Engineer: What surface does this minibinder cover on YdfG, the bacterial NADP-dependent L-serine/L-allo-threonine dehydrogenase?

The target sequence is MEPNRIKGKIAFISGASSGIGKAVAEKLAQMGVNLILCARRAEVLAELKAQLEKEHAVEVIILAFDVRNYQEVAKNIQSLPEKWQQIDILINNAGLAIGLQPLHTYAIEDADQMIDTNIKGFTYIANSVIPLMLATDKVGTIVNIGSVAGEIAYPNGSIYCATKFAVRALSDAMRIELMDKKLKVTTVKPGLVETNFSKVRFKGDTEKANNVYKGITPLYAEDIADTIAYIVNLPDKVQITDITVTPLHQADALHVYKFGN

The starting binder is SEEEEFAKAYEEFLEYANEILQKLRKDGLTPEEIEEIQEMLEELMEMYNEMRKEFAPDIDDTDDEIFDALDYAFVLLMYIQANVMQAAAQ

This is the structural model for those sequences.
Amino acid sequence: MEPNRIKGKIAFISGASSGIGKAVAEKLAQMGVNLILCARRAEVLAELKAQLEKEHAVEVIILAFDVRNYQEVAKNIQSLPEKWQQIDILINNAGLAIGLQPLHTYAIEDADQMIDTNIKGFTYIANSVIPLMLATDKVGTIVNIGSVAGEIAYPNGSIYCATKFAVRALSDAMRIELMDKKLKVTTVKPGLVETNFSKVRFKGDTEKANNVYKGITPLYAEDIADTIAYIVNLPDKVQITDITVTPLHQADALHVYKFGN
Amino acid sequence: SEEEEFAKAYEEFLEYANEILQKLRKDGLTPEEIEEIQEMLEELMEMYNEMRKEFAPDIDDTDDEIFDALDYAFVLLMYIQANVMQAAAQ
Repeated sequence: MEPNRIKGKIAFISGASSGIGKAVAEKLAQMGVNLILCARRAEVLAELKAQLEKEHAVEVIILAFDVRNYQEVAKNIQSLPEKWQQIDILINNAGLAIGLQPLHTYAIEDADQMIDTNIKGFTYIANSVIPLMLATDKVGTIVNIGSVAGEIAYPNGSIYCATKFAVRALSDAMRIELMDKKLKVTTVKPGLVETNFSKVRFKGDTEKANNVYKGITPLYAEDIADTIAYIVNLPDKVQITDITVTPLHQADALHVYKFGN
Repeated sequence: SEEEEFAKAYEEFLEYANEILQKLRKDGLTPEEIEEIQEMLEELMEMYNEMRKEFAPDIDDTDDEIFDALDYAFVLLMYIQANVMQAAAQ
């Protein structure tokens, strides 16, 4: 069992209201990490804050804003109380996937939303948070949430793949640029990860749940959160640069075994 | 309610996705079976796109739970597409 090296630290999590971001928030709070939770919906963040502060001995601050709006990002992060600007961990996770069709038939509004969130929003968070982390002059960790879609492009997902390739490129460049500083940069690249909606919707209906997932063994957001918790808890000298995390029978975005266990 | 309508559409999507996966479990799929599965995949993608348009037309007004479900539907569809492509290549 690894010692807990992160208790009392401050983590900034974008996309914290659902999915992987929420699971990371829950896992880090369990480890005694204080949290800055960022998402669009203040009400959802307030409920999560109340839950985490009730269940764990941590403090949580919420920032409700749209990552696609640079002025909102900068304003909200600058508004943090001084002690909360001492950020040790950045989880740059906000992103979305919209639409499935050939590139030449894509609704431009959908393509714009993915680019604005997955590339521009990613950049805005990094631009606003990394300077605060550097100002601490402490060892810190940046975790950027990529995807297997950032490793191999596939049909009908062209824009999404492009944005995840961009996250990989930005992460690699960022790591080189910060090489003389105390900040680690890890790209986490999930494969198939199931949402909480399916778990809640089929609760108590074992037969229906079994039929829906027969032949598929997806990861859960908690599996990714466990990996992220391991990464941010590494000794100061150890950096994982990239990690791809997939279900047992998924080799990459294009190669899967159809009879998953 | 809108949530109930989404949940029904989402369950139908997941059930159809499972039907495709079950057909893909068969060894030695014929060209006709592969063509049928490819048509089913196109229908599944259309079901996803219709759910997206009806229940999440505006990112700012969409429930986080609906977004999470559609995110999974997207990734599940890509997983199924990979399976179909592999089967067709054999």

Analyst: It covers a broad patch made mostly of loops, mixing hydrophobic side chains, exposed backbone and charged groups. None of these binders has been made or tested, so structures and outcomes alike are predictions.

Engineer: The first trial is Asp63Tyr, in a binder loop, where the aspartate grazes target Arg41. What happens?

Analyst: Predicted affinity is essentially unchanged. Tyrosine also only brushes Arg41, which suggests a peripheral position. The starting binder remains the working design.

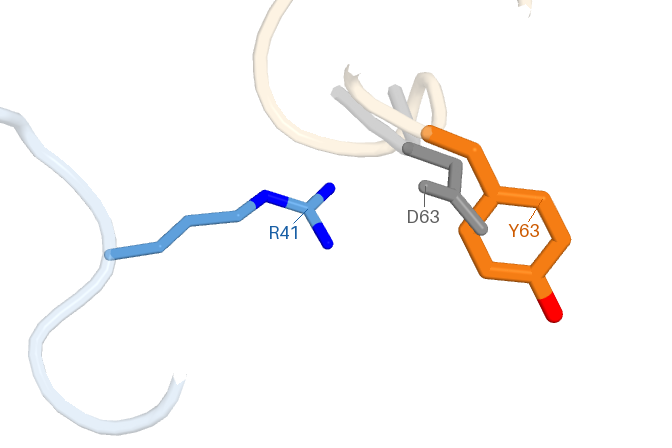
Asp63Tyr is shown beside target Arg41, with the old side chain gray, the new one orange and target residues blue. Dashes in these pictures mark polar contacts in a single prediction; the text counts only contacts that most of the models share.

Engineer: What about Gln22Arg in helix 1, where glutamine just reaches target Lys214?

Analyst: The predicted effect is neutral. Arginine finds no lasting partner, so probably little is gained or lost.

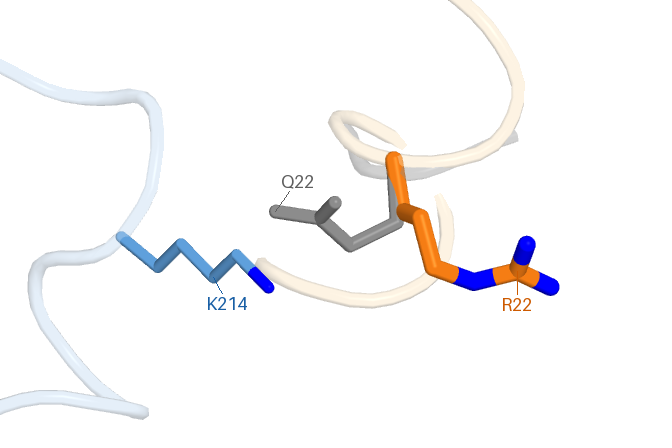
Gln22Arg appears with target Lys214.

Engineer: In helix 3, Met78 rests against target Leu100 and Tyr154. How does Met78His fare?

Analyst: Predicted affinity holds level. Histidine keeps both contacts and adds target Asn156, apparently an adequate substitute with no advantage.

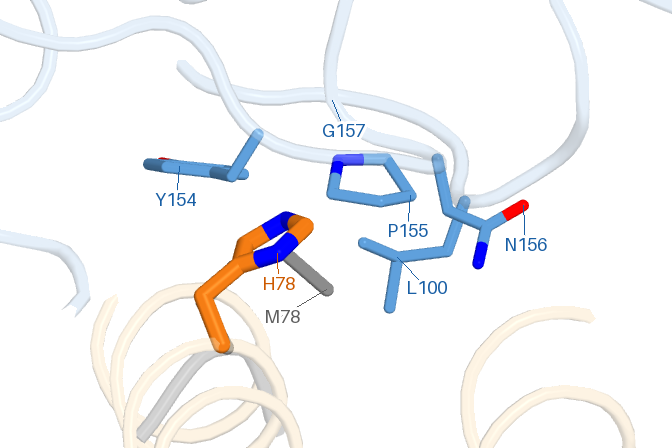
Met78His is shown among target Leu100, Tyr154 and Asn156.

Engineer: And Met78Arg, replacing the same methionine?

Analyst: That is a poorer predicted binder. Arginine hydrogen-bonds to target Tyr154 but leaves Leu100, and binder Gln81 stops packing against target Pro155. A long, charged side chain probably suits this partly hydrophobic spot badly.

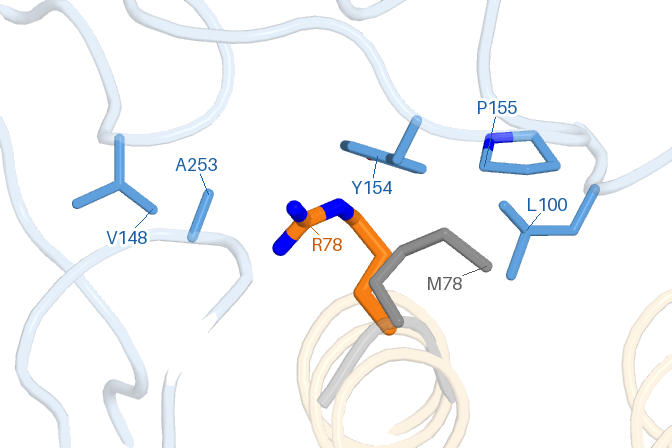
Met78Arg is shown with target Leu100, Tyr154 and Pro155.

Engineer: Nearby, Leu76 lightly touches target Leu192 and Ile216. What does Leu76Ile do?

Analyst: Predicted affinity decreases. Isoleucine grazes target Val212 instead, and binder Asp68 loses its packing against target Thr195. Branching near the backbone may disturb the helix here, though such light contacts leave the cause unclear.

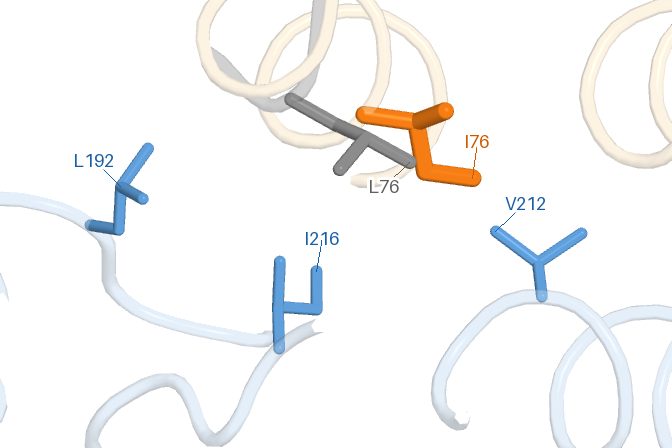
Leu76Ile appears near target Leu192, Val212 and Ile216.

Engineer: Asp60Pro and Asp64Glu come together. Loop residue Asp60 forms salt bridges with target Arg40 and Arg68 but lies near target Asp66, while Asp64 in helix 3 hydrogen-bonds to target Ser17. What is the result?

Analyst: There is no clear change in predicted affinity. Glutamate keeps the hydrogen bond and reaches target Arg41 and Val44. Proline gives up both the salt bridges and the repulsion, so gains and losses may cancel.

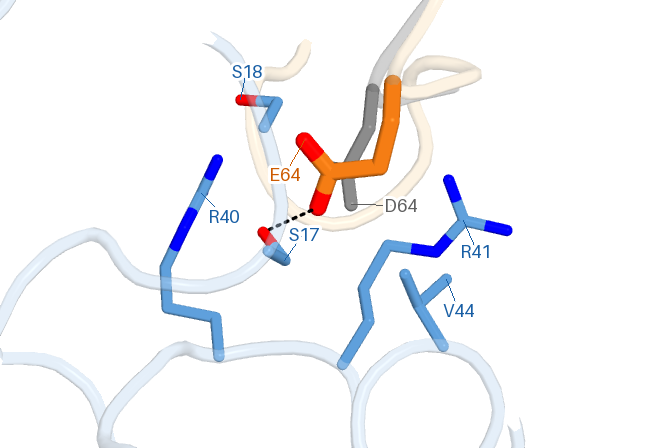
Asp64Glu is shown with target Ser17, Arg41 and Val44.

Engineer: How about Asp27Glu with Phe74Thr? Loop residue Asp27 has no stable partner, and Phe74 in helix 3 lies against target Ala97, Leu100 and Tyr160.

Analyst: Their joint predicted effect is neutral. Glu27 stays unengaged. Threonine touches target Ala97 and Ile98 and hydrogen-bonds to the Ala97 backbone, perhaps compensating for the missing ring.

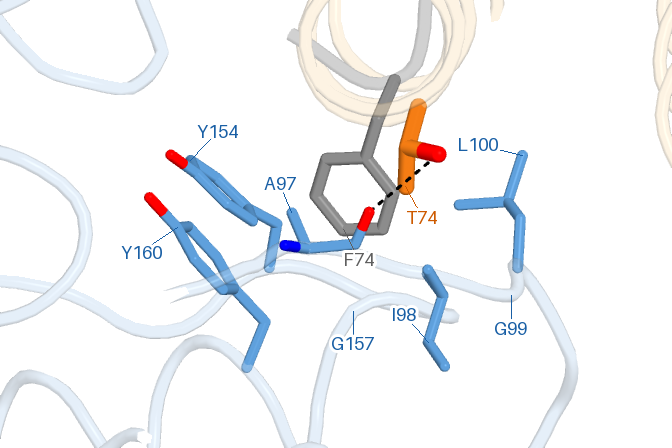
Phe74Thr appears with target Ala97, Ile98, Leu100 and Tyr160.

Engineer: What does Met78Ile do where methionine meets target Leu100 and Tyr154?

Analyst: Predicted affinity increases, and this becomes the working design. Isoleucine keeps both partners, while binder Asp63 gains a salt bridge to target Arg41. That bridge also appears with Met78His, so a likelier explanation is that a shorter, less flexible side chain fits more readily.

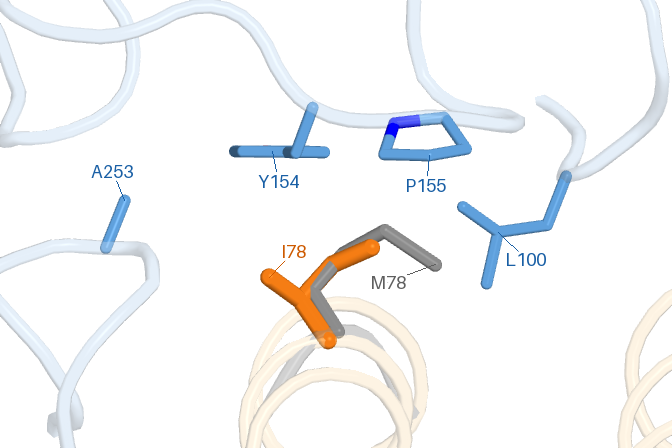
Met78Ile is shown beside target Leu100 and Tyr154.

Engineer: Next are Val75His and Asn83Leu, both in helix 3. Valine contacts target Leu192, and asparagine contacts target Val256. How does the pair compare?

Analyst: It gives a better predicted binder, and both replacements carry forward. His75 settles against target Tyr160, and Leu83 against target Val256 and Lys258. Ring packing and added hydrophobic contact could each help, but the trial cannot separate them.

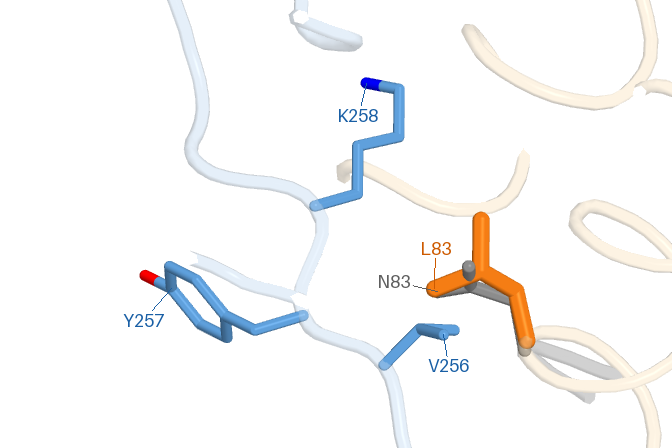
Asn83Leu appears alongside target Val256, Tyr257 and Lys258.

Engineer: And Ala7Val with Ile78Ser? Ala7 in helix 1 now has no regular contact, while Ile78 touches target Leu100 and Tyr154.

Analyst: Predicted affinity stays about the same, so neither is kept. Valine reaches target Arg201, and serine retains only Tyr154. Either valine offsets a loss, or a small side chain suffices at position 78.

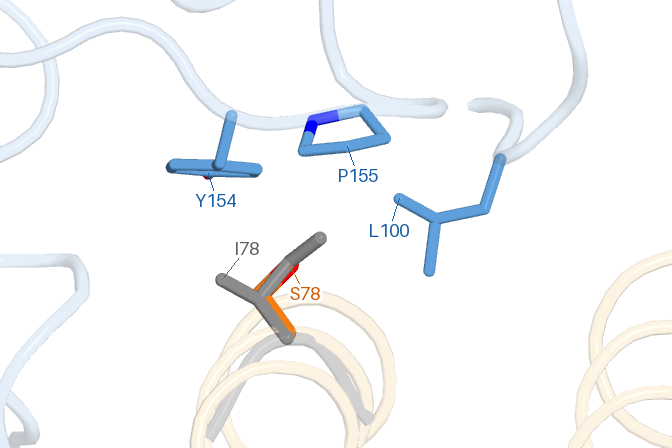
Ile78Ser is shown with target Leu100, Tyr154 and Pro155.

Engineer: Phe67 in helix 3 leans on target Leu96. What follows from Phe67Leu?

Analyst: It is a comparable predicted binder. Leucine leaves Leu96 and skims target Arg40. Binder Phe6 and Tyr10 regain contact with target Phe197, possibly balancing that loss.

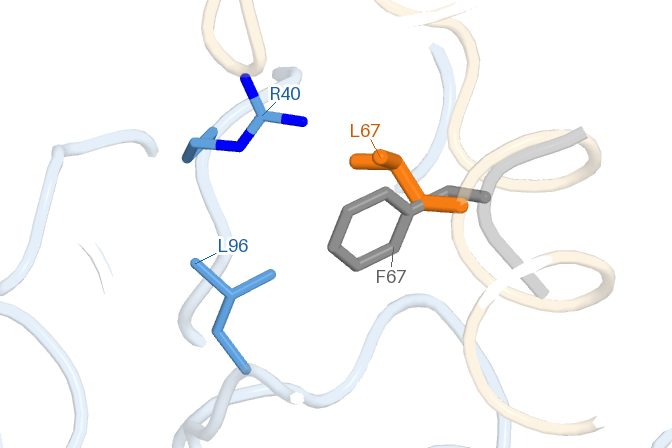
Phe67Leu appears near target Arg40 and Leu96.

Engineer: What about Phe74Ile plus Leu83Trp? Phe74 now covers target Ala97 through Leu100 as well as Tyr160, and Leu83 meets target Val256 and Lys258.

Analyst: The predicted effect is negative. Isoleucine loses Tyr160, tryptophan adds target Tyr257, and binder Asn49 loses its hydrogen bond to the target Leu100 backbone. Poor fit at either position could be responsible. The earlier Phe74Thr pair also lacks that Tyr160 contact without penalty, so its loss alone is a doubtful explanation.

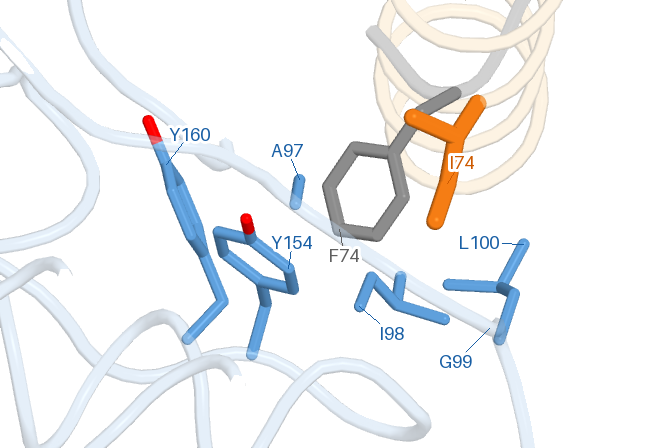
Phe74Ile is shown with target Ala97 through Leu100 and Tyr160.

Engineer: In helix 1, Leu14 touches target Val212. Does Leu14Val matter?

Analyst: Predicted affinity hardly moves. Valine contacts target Val212 and Tyr213, while binder Asn18 loses Val212, plausibly an even exchange.

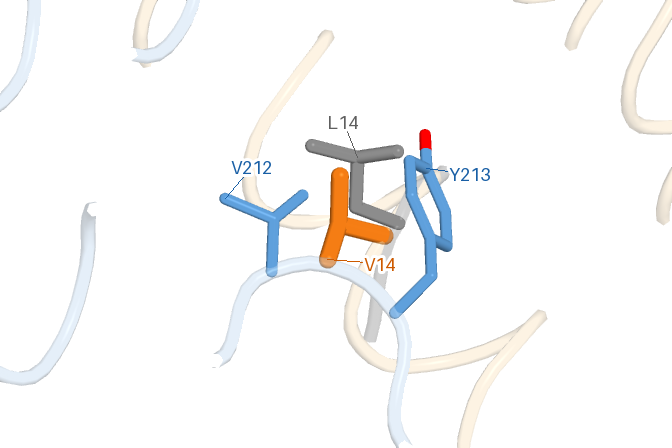
Leu14Val appears beside target Val212 and Tyr213.

Engineer: Leu77 in helix 3 sits against target Leu100. What happens with Leu77Ala?

Analyst: The predicted effect is positive, and alanine joins the working design. It scarcely reaches Leu100, but binder Tyr48 gains a hydrogen bond to the target Ala97 backbone, and binder Phe6 and Tyr10 return to target Phe197. Less bulk may let the surrounding helices seat better.

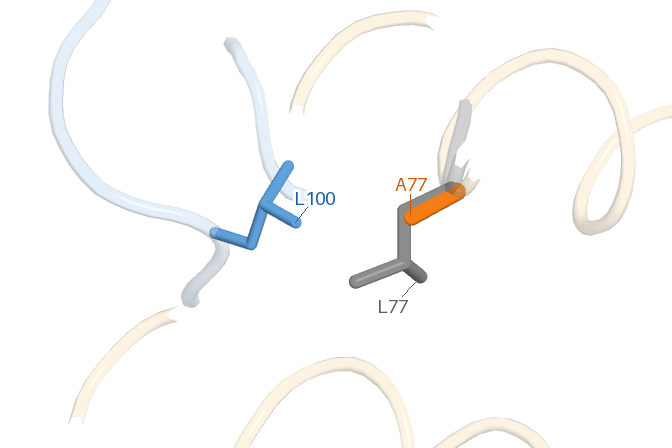
Leu77Ala is shown next to target Leu100.

Engineer: Glu11 in helix 1 currently has no persistent target contact. How does Glu11Trp do?

Analyst: It leaves predicted affinity much as it is. Tryptophan lies against target Lys208, a flexible partner that may offer little.

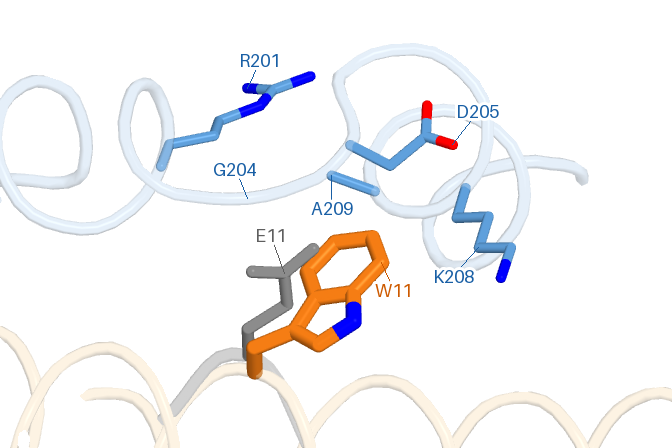
Glu11Trp appears with target Arg201 and Lys208.

Engineer: And Arg25Trp with Ala77Gly? Arg25 ends helix 1 against target Asn261, and Ala77 grazes target Leu100.

Analyst: Together they have a neutral predicted effect. Tryptophan spreads over target Gly215 and Lys258 through Gly260. Glycine still grazes Leu100, but binder Tyr48 loses its bond to target Ala97. Glycine's flexibility might offset the extra packing.

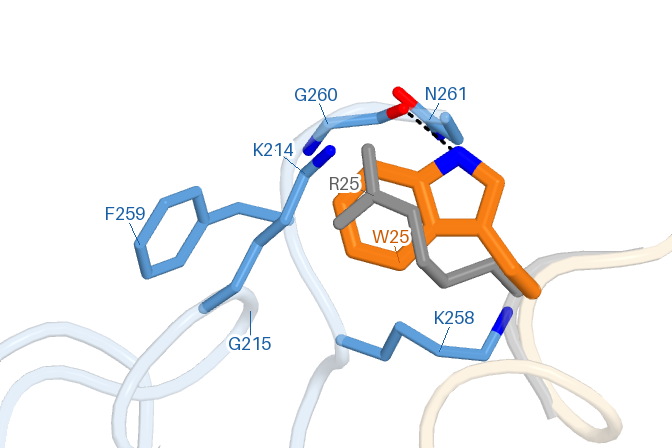
Arg25Trp is shown with target Gly215 and Lys258 through Asn261.

Engineer: What of Glu11Tyr with Gln86Leu? Glu11 is unengaged, and Gln86 in helix 3 hydrogen-bonds to the target Val256 backbone.

Analyst: Predicted affinity is similar, so the working design stands. Tyrosine meets target Phe202, while leucine trades the hydrogen bond for packing against target His255 and Val256, seemingly without net benefit.

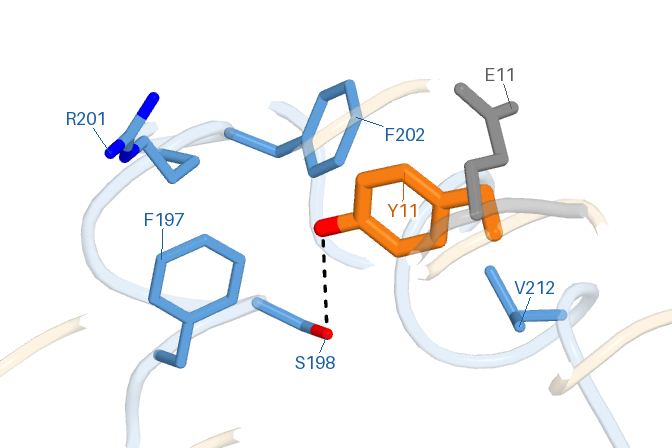
Glu11Tyr appears near target Phe197, Arg201 and Phe202.

Engineer: Which design is best overall?

Analyst: The one carrying Val75His, Leu77Ala, Met78Ile and Asn83Leu. It is a far better predicted binder than the start, with a confidently modelled interface.

Its sequence is SEEEEFAKAYEEFLEYANEILQKLRKDGLTPEEIEEIQEMLEELMEMYNEMRKEFAPDIDDTDDEIFDALDYAFHLAIYIQALVMQAAAQ

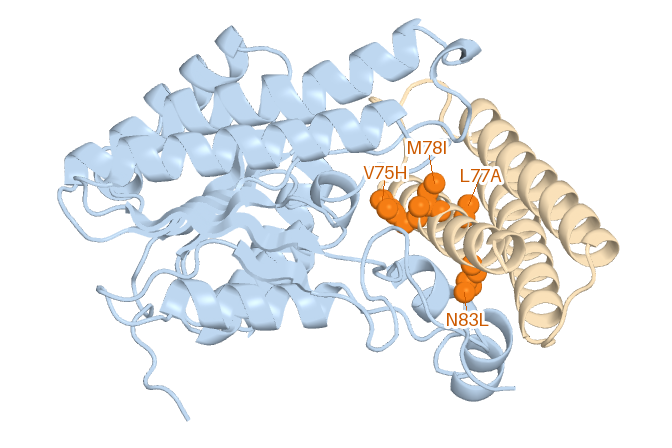
The final complex shows the target in pale blue and the binder in pale orange, with side chains that differ from the start as orange spheres.

Engineer: So what does this target want from a binder?

Analyst: The predictions favor an interface built around helix 3, with small Ala77 and compact, uncharged Ile78 near target Leu100. They favor His75 and Leu83 as a pair: in the final model, histidine hydrogen-bonds to target Tyr160 and leucine packs against target Val256 and Lys258. The binder's aromatic Tyr72, Phe74 and Tyr79 cover target loops, while its Phe6 and Tyr10 meet target Phe197. Polar binder residues Tyr48, Asn49, Asp68 and Gln81 supply hydrogen bonds, though most of these supporting positions are never varied.

The predictions argue against arginine at 78, isoleucine at 76, and Ile74 combined with Trp83. Larger side chains at binder positions 11, 22 and 63 bring no evident gain, so fit along helix 3 appears to matter more than added bulk at the edges.